# Shaping a nanobody against a thioredoxin-like protein

A cysteine, the first of a closely spaced pair, sits in a loop at the site considered here, alongside helices and a short strand. The target is a thioredoxin-like fold domain-containing protein from Bacillota, or possibly one domain of it.

Target sequence: MTVQLVEMKNPCQSCIIVSDLMISLFEKIKPEYPDVDFIITIIEKPEEIRKIQGLEVEIFPAVLINDEQITCGNILHRRQLKSYIDIRR

Starting nanobody: QVQLVESGGGSVQAGGSLRLSCAASGVTLDNYILGWFRQAPGKQREFVAAILDDDDVTYYADSVKGRFTITRDNAKNTMYLQMDSLKPEDTAVYYCNAIKAIEGQPPEDYWGQGTQVTVSS

A model of the two together, with the target as the first chain:
Amino acid sequence: MTVQLVEMKNPCQSCIIVSDLMISLFEKIKPEYPDVDFIITIIEKPEEIRKIQGLEVEIFPAVLINDEQITCGNILHRRQLKSYIDIRR
Amino acid sequence: QVQLVESGGGSVQAGGSLRLSCAASGVTLDNYILGWFRQAPGKQREFVAAILDDDDVTYYADSVKGRFTITRDNAKNTMYLQMDSLKPEDTAVYYCNAIKAIEGQPPEDYWGQGTQVTVSS
């Protein structure tokens, strides 16, 4: 099972904060799910977008679970992210 | 519309402490990321601290780690920044910030008016 966070490098200042908080959330939740592969992907160049399997809406931050896009641009709270993972385990 | 009002700024000697508050009106903050930024004279606005929801997921700029603590109290619709071991380089206008992330849209942010913090040697 994979849970992937996809973010753009060097977004707006507020977007940097959103990005850093989502990374922090992933790191905090990771110990609770030792059997889940958490992936953080930072896109530096636009051509890298098409390499991301399952990314359908190019609005960031984006969360994908098993290559299925769950969110686009919205922030997941800890309980929401855990619920998405738990339903799919 | 979100309205954010900072308070608690002032002057303090190096090594001292201040507690900033950011009170929201017009909406509840439970769906917002809350943060603090600061701007020193002649410098760009810089990130200080942020807190995601009630889960205690926090992030701090390296320059303030271990000295500043961000907290939120959703019942009072207020965010706090506890600033300890203050240094002259912490002198700046401090802004509270609320970020609403709407699915399918880029994040939208809101800013307070700022409160002055001055740390003298």

All structures and binding changes here are computed, not measured. Numbering runs sequentially along each chain, without an antibody scheme. Each mutant is made from and compared with the template, the best design so far. Substitutions are always in the binder.

## D109I

Claim: D109I, in CDR3, binds better than the template. Agree or disagree?

Prediction: Disagree; it binds worse. Neither design is placed reliably on the target, so contacts cannot explain the cost of removing this charge.

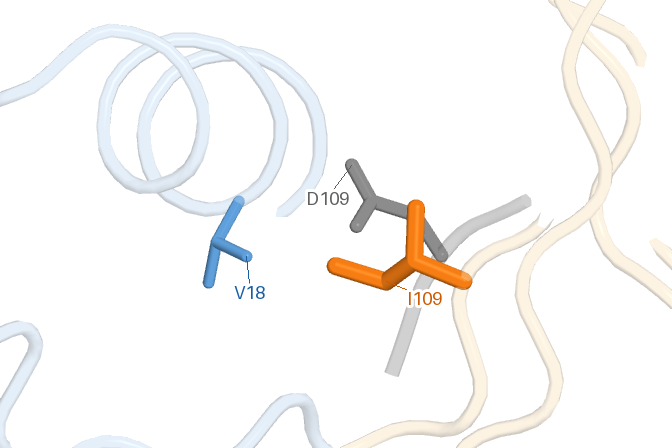
D109I near target V18, with the old binder overlaid on the new pose, the old side chain gray, the new one orange and target residues blue. In every panel, a dashed line is a polar contact in that particular model; the text counts only contacts that most of the models share.

## I33T

What does I33T, in CDR1, do to affinity?

Prediction: It lowers it. Threonine is smaller and more polar than isoleucine, but the binding mode remains uncertain and offers no structural explanation.

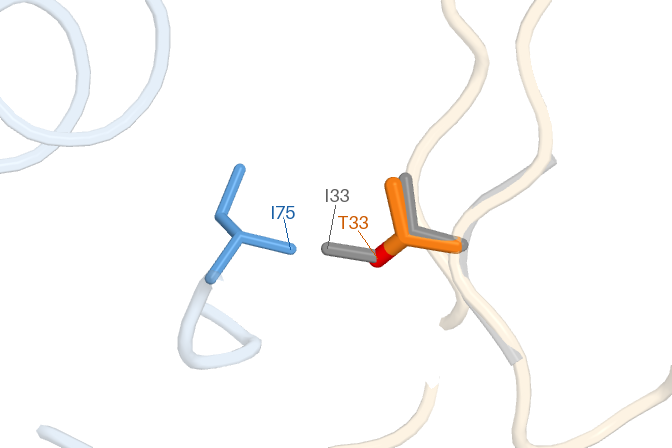
I33T near target I75, with the old binder overlaid on the new pose.

## I33V

Would one anticipate weaker binding from I33V?

Prediction: No; one would anticipate better binding. A credible pose emerges, with V33 against target L21 and I75. Valine resembles threonine in shape but lacks its hydroxyl, suggesting that this spot suits a compact, nonpolar side chain. I33V enters the template.

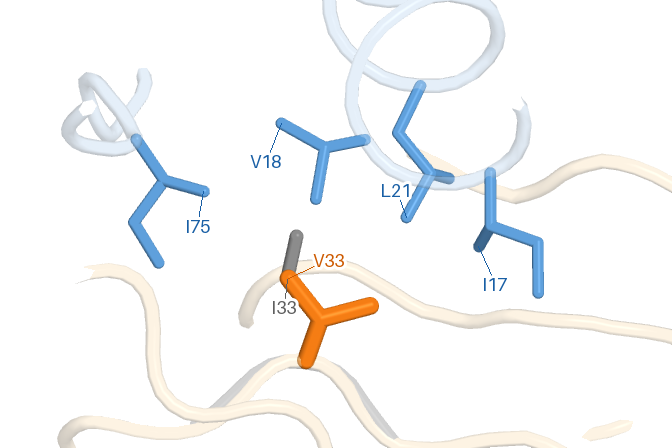
I33V with target I17, V18, L21 and I75.

## Y59L

Claim: Y59L, in CDR2, improves on the template. Agree or disagree?

Prediction: Agree, it binds better. Tyrosine touches and hydrogen-bonds to target D20. Leucine gives up the bond but lies against I17, D20 and L21 on the target helix. The added hydrophobic contact probably outweighs both that loss and binder A50 easing away from L21. Y59L is carried forward.

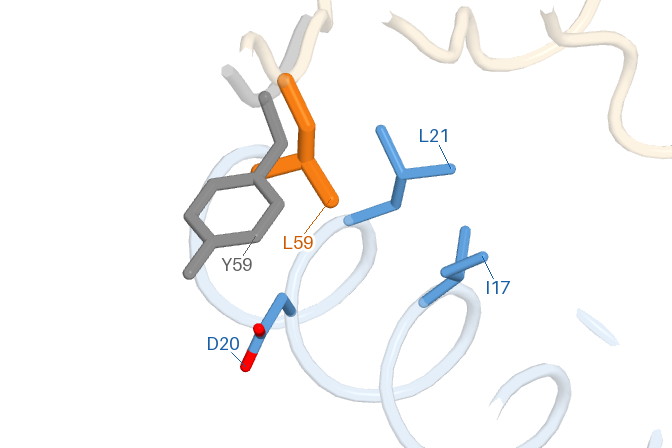
Y59L with target I17, D20 and L21.

## I99T

How does I99T, in CDR3, affect affinity?

Prediction: It lowers it sharply. Isoleucine rests on target S14 and I17, whereas the threonine mutant has no dependable pose. A shorter, polar side chain may cover this part of the helix poorly.

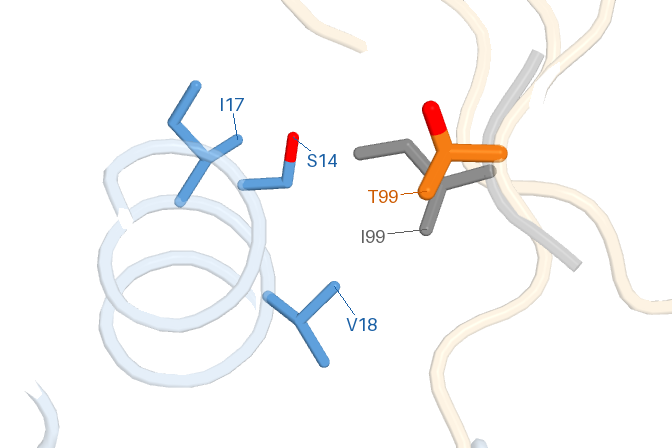
I99T with target S14, I17 and V18.

## A50W

Would one expect A50W, in CDR2, to bind less well than the template?

Prediction: Yes, much weaker binding is expected. Alanine only grazes target I17 and L21. Tryptophan presses against both, but binder F47 and L59 lose I17, and binder E103 loses target N74. The large ring seems to displace its neighbors from the helix.

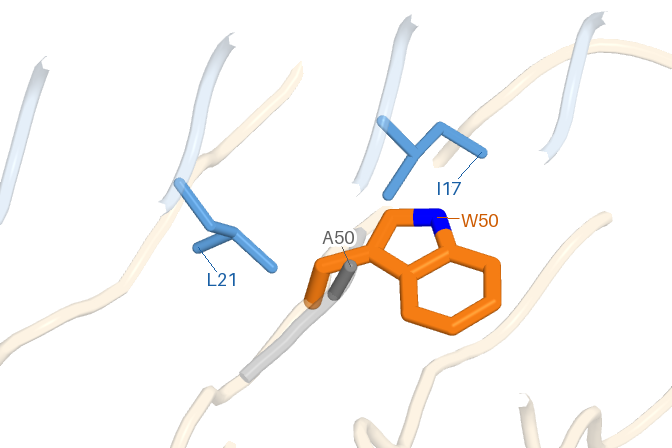
A50W with target I17 and L21.

## A50I

Claim: A50I is a better binder than the template. Agree or disagree?

Prediction: Disagree; it binds far worse. Alanine's light touch on target I17 and L21 gives way to a complex that cannot be modelled with confidence. Together with A50W, this suggests there is little room here, even for hydrophobic groups.

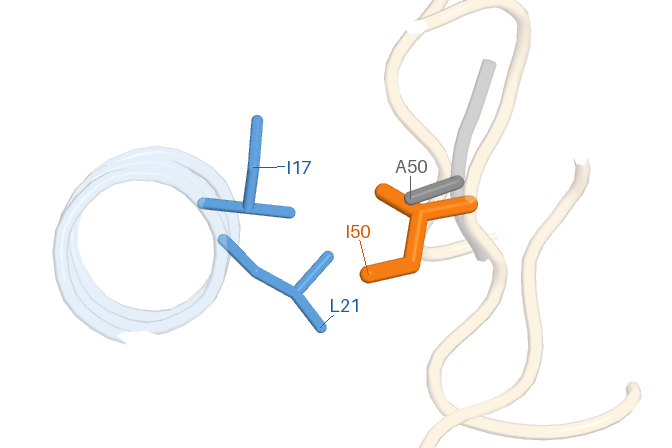
A50I with target I17 and L21.

## L59F

What does L59F do to affinity?

Prediction: It lowers it. Phenylalanine keeps leucine's contact with target D20 but loses I17 and L21, although binder A50 moves onto L21. Tyrosine also misses these hydrophobic residues, so branched leucine appears to fit better than a flat ring.

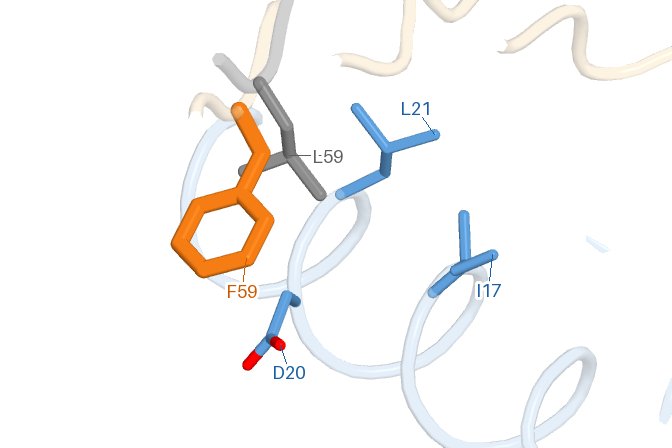
L59F with target I17, D20 and L21.

## A101V

Would one anticipate weaker binding from A101V, in CDR3?

Prediction: No; stronger binding is anticipated. Alanine just brushes target G73, N74 and I75, while valine settles against V18 and I75. Filling this nonpolar space apparently compensates for binder E103 leaving target N74 and binder G104 losing its backbone hydrogen bond with target C72. A101V joins the template.

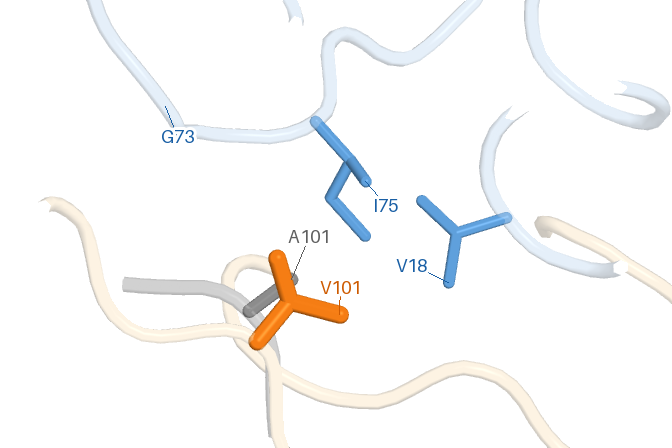
A101V with target V18, G73 and I75.

## L52H

Claim: L52H, in CDR2, outperforms the template. Agree or disagree?

Prediction: Disagree; it binds worse. Leucine spans target L25 and I75. Histidine touches L21, I75, L76 and H77 and hydrogen-bonds to the L76 backbone, but leaves L25. Binder V33, D56 and V57 also gain contacts, yet these additions may not repay putting a polar ring among hydrophobic residues.

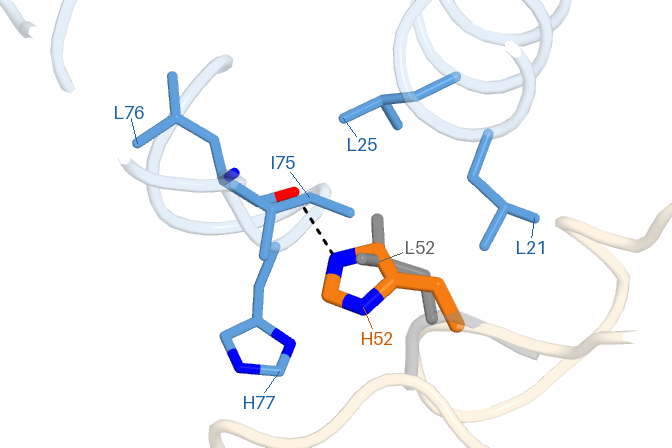
L52H with target L21, L25, I75, L76 and H77.

## L29Q

What does L29Q, in CDR1, do to affinity?

Prediction: Nothing meaningful; affinity holds steady. Both residues hydrogen-bond to target H77 through their own backbone, which may explain why the side chain matters little. Binder D56 gains a backbone hydrogen bond to target K28 without evident benefit. The template keeps leucine.

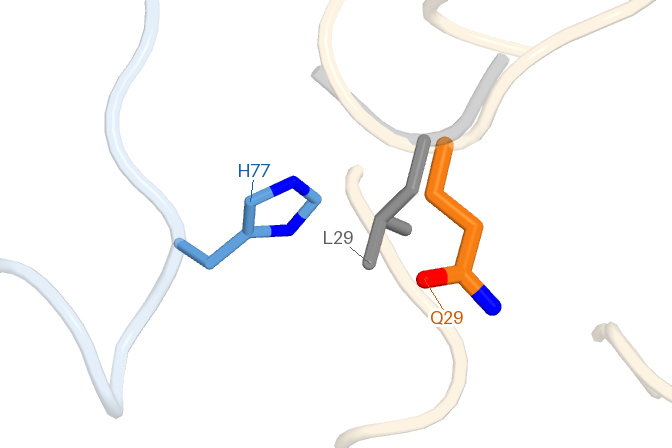
L29Q with target H77.

## I51Y

Would one expect I51Y, in CDR2, to bind less well than the template?

Prediction: Yes, weaker binding is expected. Either side chain only skims target L21, so the effect is probably indirect. Binder D56 loses its salt bridge with target R78, and binder V101 leaves target V18. New contacts from binder L52, D55 and D56 apparently fail to compensate.

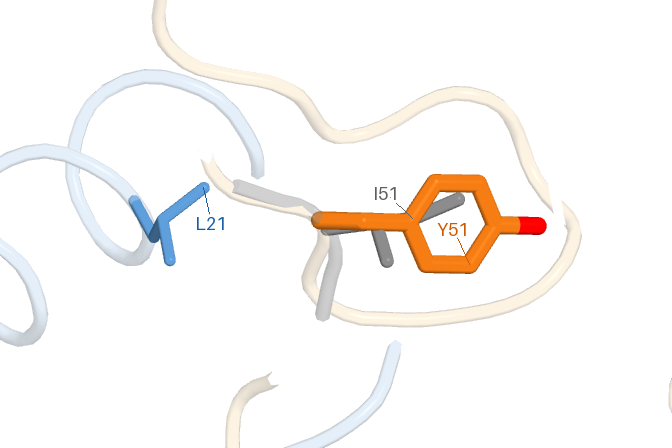
I51Y with target L21.

## L52Y

Claim: L52Y binds better than the template. Agree or disagree?

Prediction: Disagree; it binds worse. Tyrosine lies along target I75, L76 and H77 and hydrogen-bonds to the I75 backbone. Binder D53 gains a bond to the target R78 backbone, while binder V57 loses target S24. Like histidine, tyrosine abandons L25, suggesting that leucine's link between helix and loop is worth more than extra hydrogen bonds.

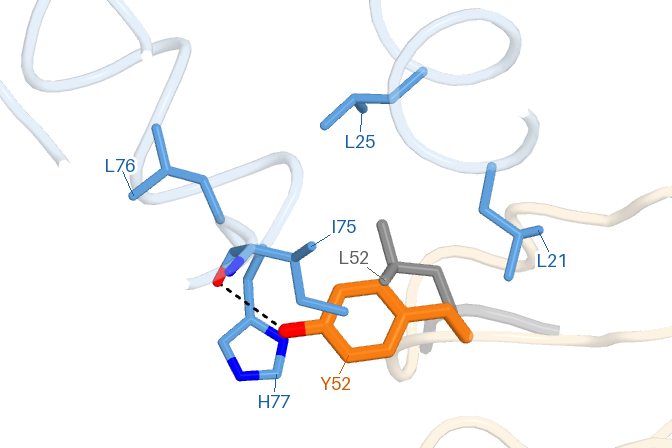
L52Y with target L21, L25, I75, L76 and H77.

## V57T

How does V57T, in CDR2, affect affinity?

Prediction: It lowers it. Both side chains sit against target S24 and L25, and binder D56 even gains a salt bridge with target K28. The contacts alone do not explain the decline, though burying a hydroxyl beside leucine may be costly.

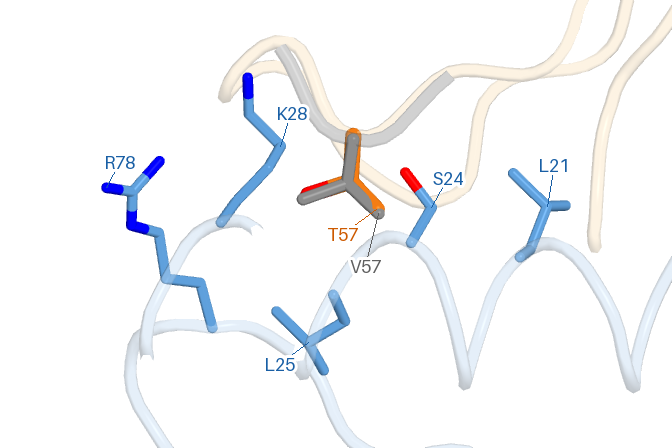
V57T with target L21, S24, L25, K28 and R78.

## D109F

Would one anticipate weaker binding from D109F?

Prediction: Yes, far weaker binding is anticipated. Aspartate hydrogen-bonds to target S14, which phenylalanine can only lean against. Binder F37 also loses target Q13, and binder I99 loses S14. The ring seems to remove a polar anchor and disturb the surrounding fit.

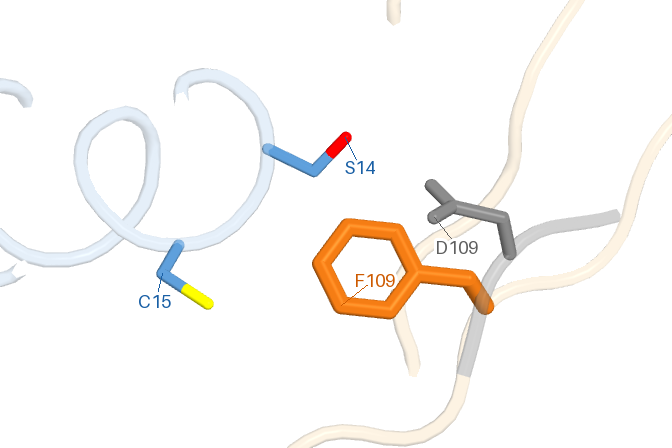
D109F with target S14 and C15.

## D30V

Claim: D30V, in CDR1, is a better binder than the template. Agree or disagree?

Prediction: Disagree; it is about equal. Aspartate makes glancing contact with target I75 and H77, and valine only with H77, while binder V57 picks up target L21. This position probably lies too far out to matter much. The template is unchanged.

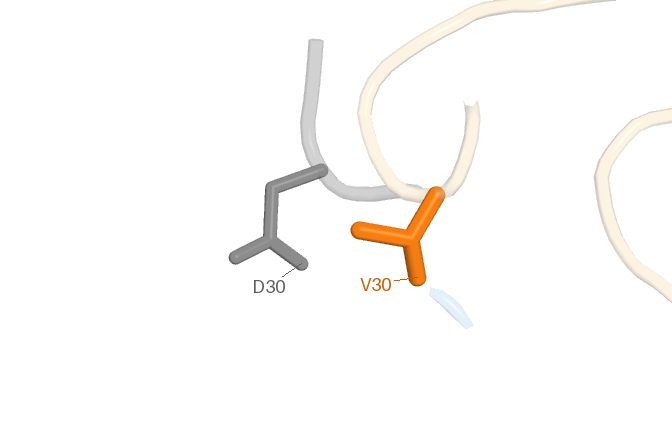
D30V, with the old binder overlaid on the new pose and no target residue close enough to be drawn.

## What this target wants from a binder

The best design combines I33V, Y59L and A101V. It is predicted to bind far better than the starting nanobody, and its modelled interface is moderately confident.

Final nanobody: QVQLVESGGGSVQAGGSLRLSCAASGVTLDNYVLGWFRQAPGKQREFVAAILDDDDVTLYADSVKGRFTITRDNAKNTMYLQMDSLKPEDTAVYYCNAIKVIEGQPPEDYWGQGTQVTVSS

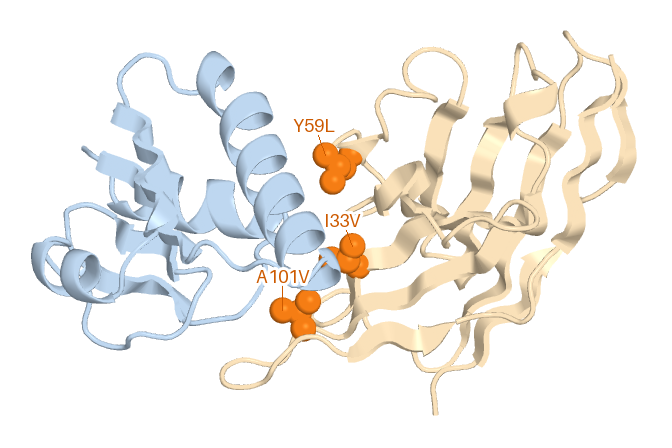
The final complex, with the target pale blue, the binder pale orange and side chains that differ from the start as orange spheres.

The predictions favor modestly sized aliphatic side chains over the target's hydrophobic patch of I17, V18, L21, L25 and I75. On the binder, that means valine at 33, 57 and 101, leucine at 52 and 59, and isoleucine at 99, with a small alanine at 50 leaving them room. Framework F37 and F47 also meet target I17.

Around this patch, the predictions favor keeping binder D109 for its hydrogen bond to target S14. Binder D53 bonds to target H77, and binder D55 and D56 form salt bridges with target R78, though none of these three is tested by substitution. Binder positions 29 and 30 tolerate the changes tried.

The predictions argue against bulk at binder position 50, rings at 51, 52 and 59, threonine at 33, 57 and 99, and hydrophobic replacements at 109. An added hydrogen bond or salt bridge is no assurance of better predicted binding when it comes at the expense of the nonpolar fit.